# Fitting a nanobody to a DUF1540 protein

A tyrosine sits beside a proline in a loop of our target, a DUF1540 domain-containing protein from Lachnospiraceae, offering a binder both an aromatic ring and a hydroxyl group. All structures and binding changes described here are computed, not measured.

Target sequence: MATLSCDAKNCMHNDAPYCCISHICVGGTKAMTEAETCCDNFKEKGSMAMNSACGQSRPNPMVDIECKACHCVYNENYHCRAEAVNICGPSASVCDETRCATFQAK

Starting nanobody: QVQLQESGGGLVQPGGSLRLSCAASGSTSGILAMGWYRQAPGKQREPVAISLRNGITSYAEPVKGRFTISRDNAQNKVYLQMNSLKPEDTAVYYCWLQTESNLGLSWGQGTQVTVSS

Co-folded model of the target and the binder:
Amino acid sequence: MATLSCDAKNCMHNDAPYCCISHICVGGTKAMTEAETCCDNFKEKGSMAMNSACGQSRPNPMVDIECKACHCVYNENYHCRAEAVNICGPSASVCDETRCATFQAK
Amino acid sequence: QVQLQESGGGLVQPGGSLRLSCAASGSTSGILAMGWYRQAPGKQREPVAISLRNGITSYAEPVKGRFTISRDNAQNKVYLQMNSLKPEDTAVYYCWLQTESNLGLSWGQGTQVTVSS
Repeated sequence: MATLSCDAKNCMHNDAPYCCISHICVGGTKAMTEAETCCDNFKEKGSMAMNSACGQSRPNPMVDIECKACHCVYNENYHCRAEAVNICGPSASVCDETRCATFQAK
Repeated sequence: QVQLQESGGGLVQPGGSLRLSCAASGSTSGILAMGWYRQAPGKQREPVAISLRNGITSYAEPVKGRFTISRDNAQNKVYLQMNSLKPEDTAVYYCWLQTESNLGLSWGQGTQVTVSS
């Protein structure tokens, strides 16, 4: 569990700066830089202009973070042990345009 | 710059209660969340409870039903009522906050809670 903040405002789960889902996975199995990571749970808001983040669900900054980026110093058996995680992707329209700004190579 | 000042820690017997307090001062506009982390001896610091500006609260699973977070928004204070305390709750408890202008966590110096007979 960590505090999660995210600026990927085009994600349907984003209620800036918090996420409405309680479990995410950071991708980038071979990542050696933060740019090679991503949020696997990113989903672009639909063409229907759904501006209400999470509908009526509740944003929760306390999130369970699974991580495929095994070269990150915070990765322990595919779980993130960082105290706080920041996902960056302010102009993202696909998951590959997001990144874990907390990533640090071993 | 925000300063956090914790109080209310101490020694208590199993089954007892404590109430932690934290006051934020300095540049306190734009606070998004306040809450508590804890660090037990030899363990990593972990989140305990979070209170969002909009009144939503979240708790770590080991403390659900025993701990209650509350806020005094007029005084920029956050409280943690800890009931039914167990030896495994022994830790340094840290107040923290997060603001619109800085999504990094701002930390207090910590207050020791010891649950022992």

Residues are numbered sequentially along each chain, without an antibody numbering scheme. That tyrosine is the target's Tyr18, met by the nanobody's Leu32 in CDR1, Leu52 in CDR2 and Gln98 in CDR3. CDR2 also follows the target from Arg58 to Met62, while framework residues Tyr37 and Arg45 engage the target's Glu83. Each mutant is built on the current lead, initially this starting nanobody.

## L32Y/I56F/W96D/Q98H

How does L32Y/I56F/W96D/Q98H stack up against the current lead on binding? It is predicted to fall far behind.

The binder's Leu32 rests against the target's Pro17 and Tyr18, and its Gln98 hydrogen-bonds to that tyrosine. Changing both may disturb this fit, although the new ring at 56 and charge at 96 could also matter. The mutant cannot be placed reliably, so its contacts are unknown.

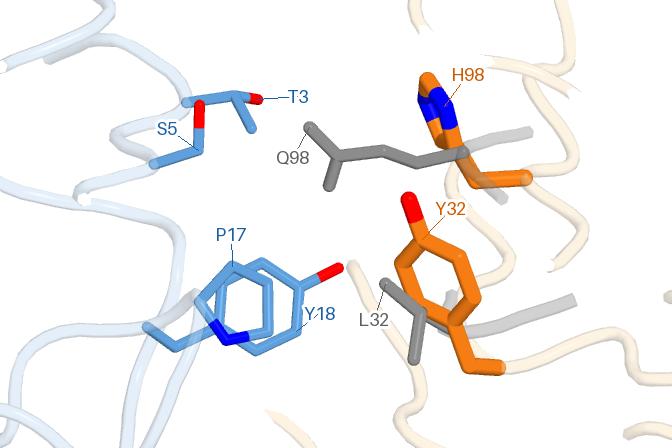
L32Y/Q98H overlaid on the earlier pose, with old side chains gray, new ones orange, and target Thr3, Ser5, Pro17 and Tyr18 blue. Throughout, dashed lines are the polar contacts of just the one model drawn; the text goes by what most predictions agree on, which may be fewer bonds.

## I50L/Y59T

Would you say I50L/Y59T binds less or more avidly than the current lead? Much less avidly, by prediction.

In CDR2, Ile50 lies against the target's Pro61 and Met62, while binder Tyr59 only grazes that methionine. Leucine is as hydrophobic as isoleucine but branches farther from the backbone, so shape may matter here. No dependable complex emerges, and losing the tyrosine could also contribute.

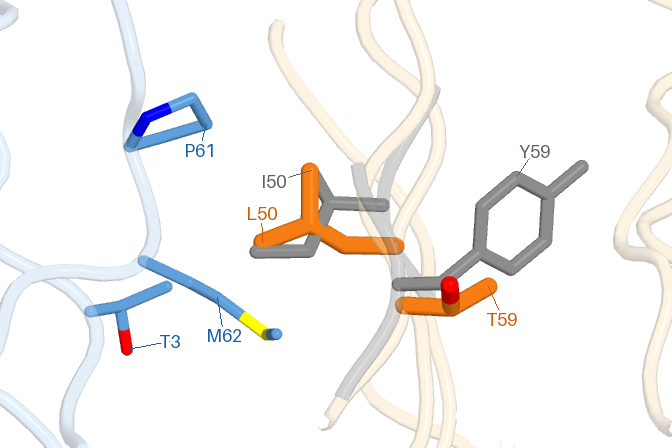
I50L/Y59T beside target Thr3, Pro61 and Met62.

## I50T/N54D/W96Y/Q98S

How does I50T/N54D/W96Y/Q98S affect the thermodynamic favorability of binding? Computed favorability drops sharply.

Threonine makes binder position 50 smaller and more polar, and serine at 98 may be too short to reach the target's Tyr18. The binder's Asn54 and Trp96 have only marginal contacts to lose. With the mutant's placement uncertain, these explanations remain inferences.

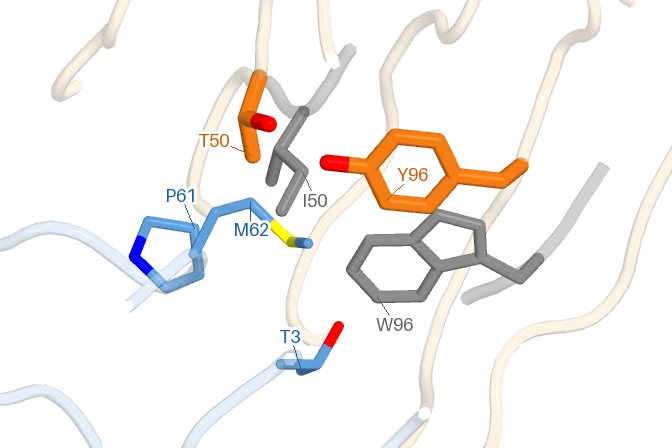
I50T/W96Y beside target Thr3, Pro61 and Met62.

## T28V/N54S/I56Y/S58D

Relative to the current lead, is T28V/N54S/I56Y/S58D a tighter or a looser binder? It is modelled as far looser.

The binder's Thr28 and Asn54 contribute little contact, but Ile56 leans on the target's Arg58 and Pro59, and binder Ser58 hydrogen-bonds to target Asn60. A larger, charged aspartate might spoil that bond, though there is no trustworthy structure to show it.

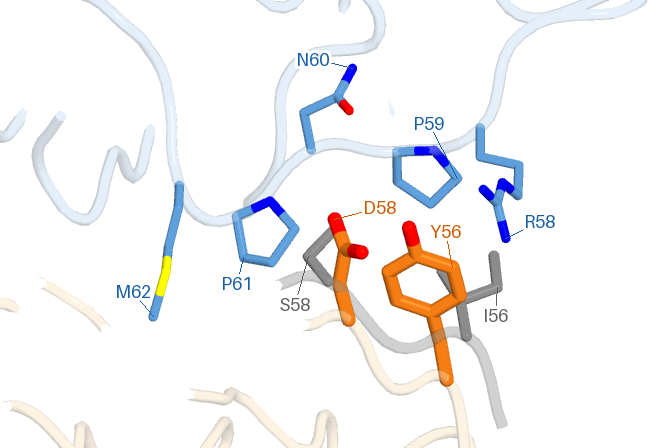
I56Y/S58D along the target stretch from Arg58 to Met62.

## A33I/S58V

Does A33I/S58V undermine or build on what the current lead does well? It is predicted to undermine it severely.

Ala33 in CDR1 just brushes the target's Tyr18, where isoleucine could crowd the interface. Valine at binder position 58 has no hydroxyl to offer target Asn60. Either could explain why the mutant finds no convincing placement.

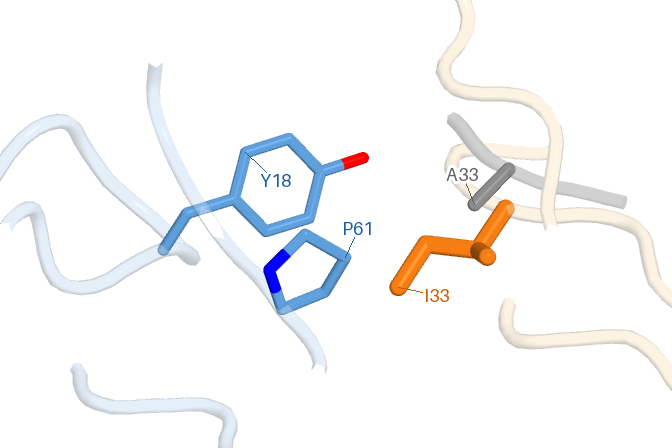
A33I beside target Tyr18 and Pro61.

## L52I/N54S/I56S/L103F

Can you tell whether L52I/N54S/I56S/L103F loses or gains affinity relative to the current lead? It gains predicted affinity, and all four replacements carry forward.

In CDR3, Leu103 meets only the target's Pro17, whereas the broader phenylalanine also covers target Ser5 and Asp7. In CDR2, Ile52 keeps leucine's contacts with target Tyr18 and Pro61, Ser54 makes no lasting contact, and Ser56 gives up most of the packing against target Arg58 and Pro59.

Elsewhere, binder Gln98 gains a hydrogen bond to target Ser5, and binder Ser58 and Trp96 settle against target Met62 and Thr3, respectively. Binder Tyr37 loses its bond to the target's Thr3 backbone, and binder Leu105 leaves target Ala84. The new ring plausibly helps, but the gain belongs to the whole set.

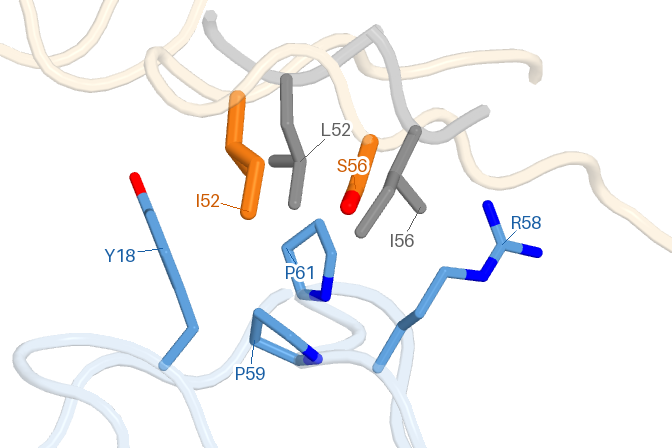
L52I/I56S beside target Tyr18, Arg58, Pro59 and Pro61.

## I50M/F103N

Where does I50M/F103N stand against the current lead? Far behind it in predicted binding.

Flexible methionine replaces the branched Ile50, which now touches the target's Thr3, Pro61 and Met62. Small, polar asparagine replaces the ring covering target Pro17. Both patches probably lose some fit, although the bound arrangement is unresolved.

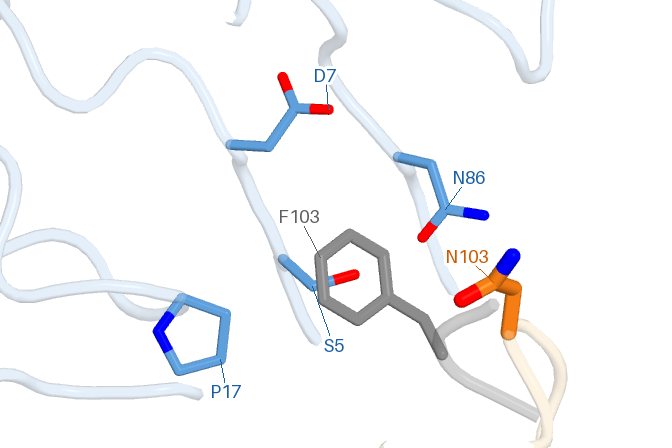
F103N overlaid on the earlier pose, with target Ser5, Asp7, Pro17 and Asn86.

## I52L/S56Y/F103L

Do you expect I52L/S56Y/F103L to bind less or more avidly than the current lead? The prediction is far less avidly.

Binder positions 52 and 103 return to leucine, giving up the ring near target Ser5 and Pro17, while tyrosine replaces a serine that skims target Arg58 and Pro59. Both leucines work in the starting complex, so this mutant's lack of a credible placement casts some suspicion on Tyr56.

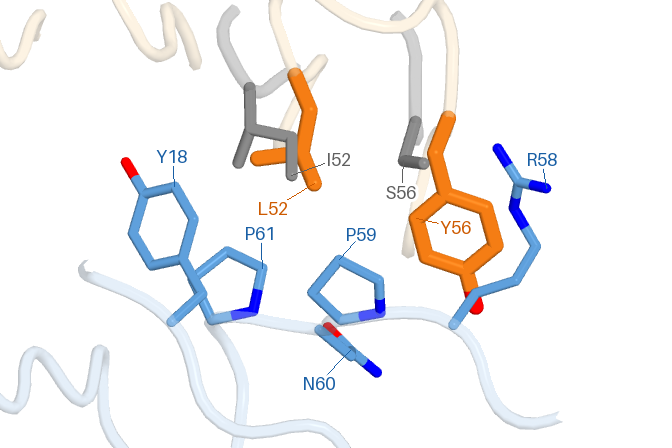
I52L/S56Y beside target Tyr18 and Arg58 through Pro61.

## A33V/S58R/Y59H/F103K

What does A33V/S58R/Y59H/F103K do to the favorability of binding? It falls steeply in the model.

Long, positively charged side chains replace the binder's compact Ser58, next to target Asn60, Pro61 and Met62, and its Phe103, over target Pro17. Neither seems suited to those surfaces. Binder positions 33 and 59 make only glancing contacts beforehand, but without a reliable complex they cannot be excluded.

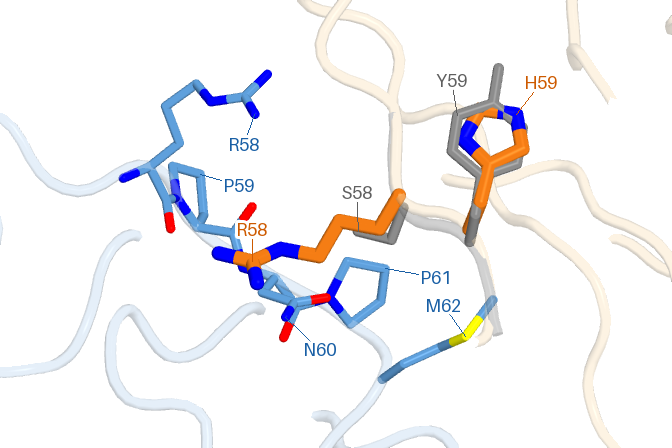
S58R/Y59H overlaid on the earlier pose, with target Arg58 through Met62.

## I50R/S56Q/S58L

Is I50R/S56Q/S58L a tighter or a looser binder than the current lead? It is expected to be much looser.

Arginine brings charge to the target's nonpolar Pro61 and Met62, leucine removes the hydroxyl beside target Asn60, and glutamine lengthens a side chain that hardly engages. The first two look costlier, though the mutant's own contacts cannot be established.

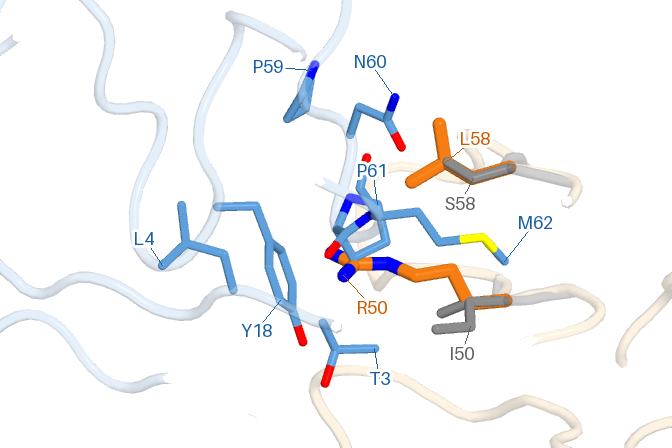
I50R/S58L overlaid on the earlier pose, with target residues including Thr3, Asn60, Pro61 and Met62.

## I52A/S58T

Does I52A/S58T build on the current lead's strengths or undermine them? It greatly undermines predicted binding.

The binder's Ile52 spans the target's Tyr18 and Pro61, a reach alanine probably cannot match. Threonine preserves the hydroxyl at binder position 58 but adds a methyl group. With no clear docking, a gap at one site cannot be distinguished from crowding at the other.

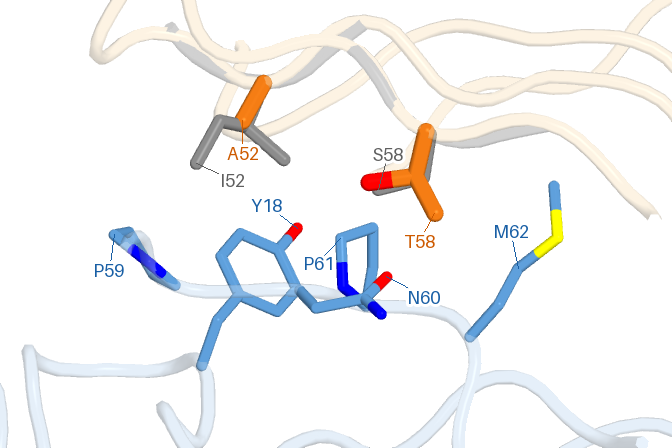
I52A/S58T overlaid on the earlier pose, with target Tyr18 and Pro59 through Met62.

## T57I/W96F

Would you say T57I/W96F loses or gains affinity relative to the current lead? It gains computed affinity and becomes the current lead.

In CDR2, Thr57 merely brushes the target's Arg58, whereas Ile57 makes a backbone hydrogen bond to it. Isoleucine's side chain cannot hydrogen-bond, so any help from it is presumably indirect, perhaps through positioning the main chain.

In CDR3, the smaller Phe96 has less contact with target Thr3 than tryptophan does. Binder Tyr37 regains its bond to that threonine's backbone, while binder Gln98 loses its bond to target Ser5. Neither replacement can be credited alone.

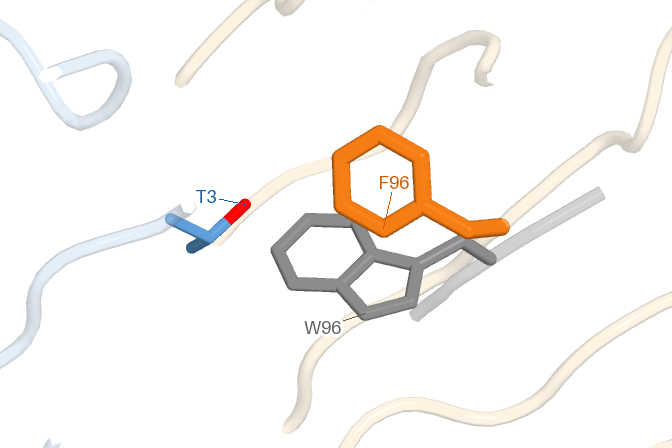
W96F beside target Thr3.

## S54L/S56W/Y59L

How does S54L/S56W/Y59L stack up against the current lead? It comes out ahead in predicted binding, and all three replacements are kept.

Where Ser56 scarcely reaches, Trp56 lies against the target's Arg58 and Pro59. A broad indole ring generally suits both arginine's flat, charged end and proline's ring. Binder Leu54 has no persistent contact, and Leu59, like the tyrosine before it, only grazes target Met62.

The binder's Arg53 also gains a salt bridge to target Asp15, and its Leu105 meets target Thr3. Tryptophan offers the most direct explanation, though its companions may help shape CDR2.

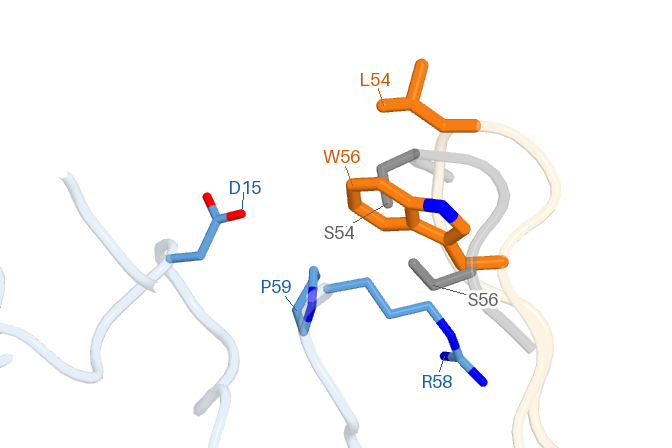
S54L/S56W beside target Asp15, Arg58 and Pro59.

## F96Y/F103N

Does F96Y/F103N bind less or more avidly than the current lead? Far less avidly, according to the model.

Binder Tyr96 skims target Thr3 just as phenylalanine does, but Asn103 loses the packing against target Ser5 and Pro17. Binder Leu32 also slips off target Tyr18. New contacts from binder Tyr37 and Gln98 to target Thr3 and Ser5 apparently do not compensate. The missing ring at 103 is the likelier cause.

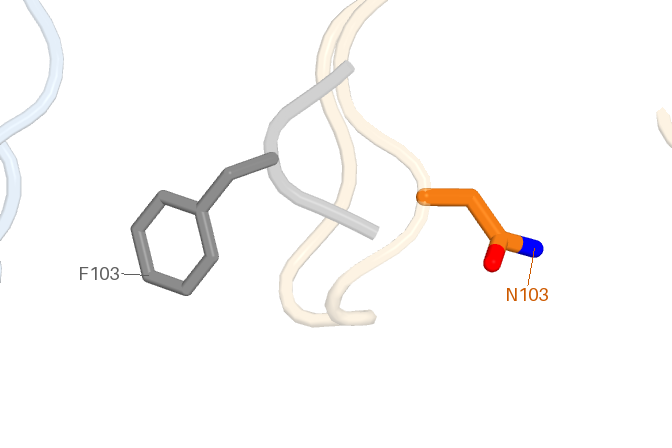
F103N with the old binder overlaid on the new pose and no target residue near enough to draw.

## I50F/L59Q

How is the favorability of binding affected by I50F/L59Q? It is computed to go far down.

Phenylalanine keeps binder position 50 hydrophobic, but its rigid ring may not fit where isoleucine meets target Pro61 and Met62. Glutamine replaces a leucine that hardly reaches that methionine. No secure placement emerges to separate their effects.

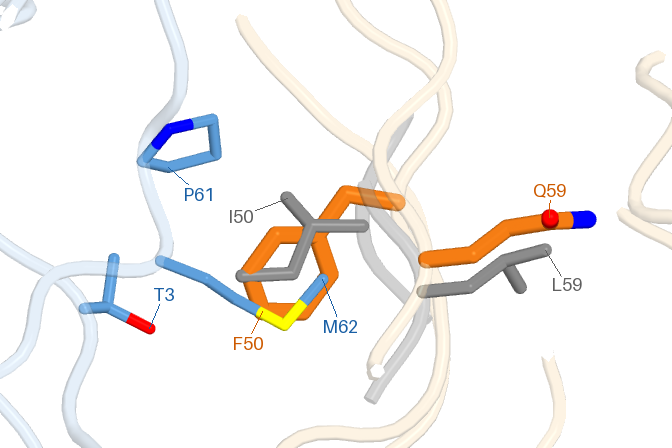
I50F/L59Q beside target Thr3, Pro61 and Met62.

## S58P/L59F

Compared with the current lead, is S58P/L59F tighter or looser? Much looser, by prediction.

The binder's Ser58 bonds to target Asn60 and nestles against Met62. Proline removes the hydroxyl and constrains the backbone, which could distort CDR2, while phenylalanine adds bulk at a lightly engaged neighbor. The modelled complex is too uncertain to confirm either effect.

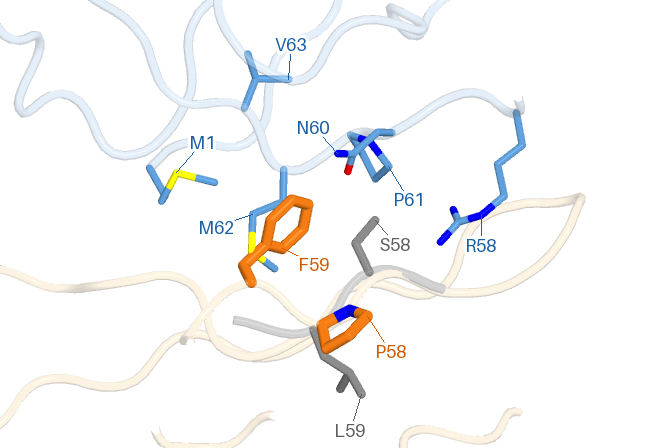
S58P/L59F overlaid on the earlier pose, with target residues including Met1, Asn60, Pro61 and Met62.

## W56S/I57T

Does W56S/I57T undermine or extend what the current lead does well? It is predicted to undermine it badly.

Neither restored residue holds steady contact with the target. The packing against target Arg58 and Pro59 disappears, along with the backbone hydrogen bond to that arginine. Binder Arg53 also loses its salt bridge to target Asp15, and binder Leu32 leaves target Tyr18. This supports Trp56 and Ile57 as a pair, without showing how they share the benefit.

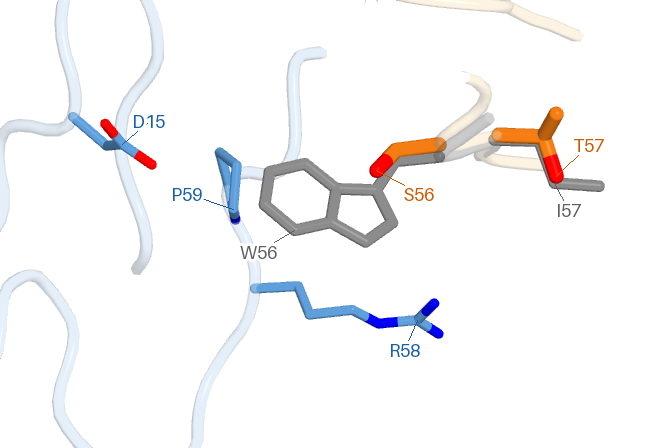
W56S/I57T beside target Asp15, Arg58 and Pro59.

## What this target wants

The best design carries L52I/N54L/I56W/T57I/Y59L/W96F/L103F. Its interface is confidently modelled, and it is predicted to bind far better than the starting nanobody.

Final sequence: QVQLQESGGGLVQPGGSLRLSCAASGSTSGILAMGWYRQAPGKQREPVAISIRLGWISLAEPVKGRFTISRDNAQNKVYLQMNSLKPEDTAVYYCFLQTESNFGLSWGQGTQVTVSS

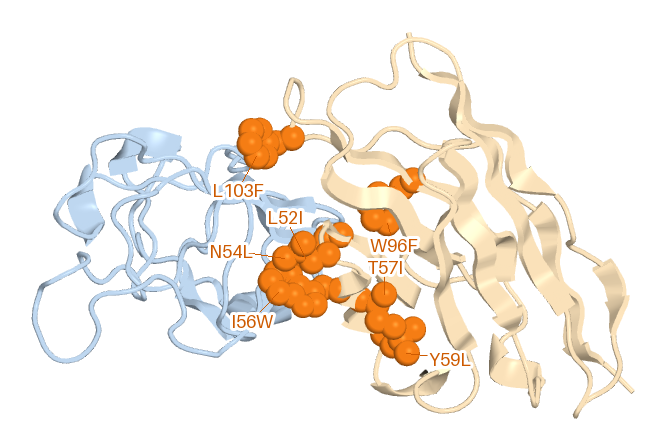
The final complex, with the target pale blue, the binder pale orange and side chains that differ from the start as orange spheres.

The predictions favor aromatic rings over the target's loops: binder Trp56 against target Arg58 and Pro59, and binder Phe103 against target Ser5 and Pro17. Around the target's Pro61, they favor the branched, hydrophobic Ile50 and Ile52 of CDR2. They also favor Ile57, with its backbone bond to target Arg58, and a small hydroxyl side chain at binder position 58 for target Asn60.

The favored interface keeps binder Leu32 and Gln98 on target Tyr18. Binder Tyr37 hydrogen-bonds to target Thr3 and Glu83, and binder Arg45 and Arg53 form salt bridges with target Glu83 and Asp15, though no mutant tests these three binder positions. Binder positions 54, 59 and 96 supply little direct contact.

The predictions argue against replacing the binder's Ile50 or Ser58, even conservatively, against trimming Ile52 to alanine, and against making position 103 polar or charged. Because every mutant combines replacements, each of these preferences is an inference from the overall pattern.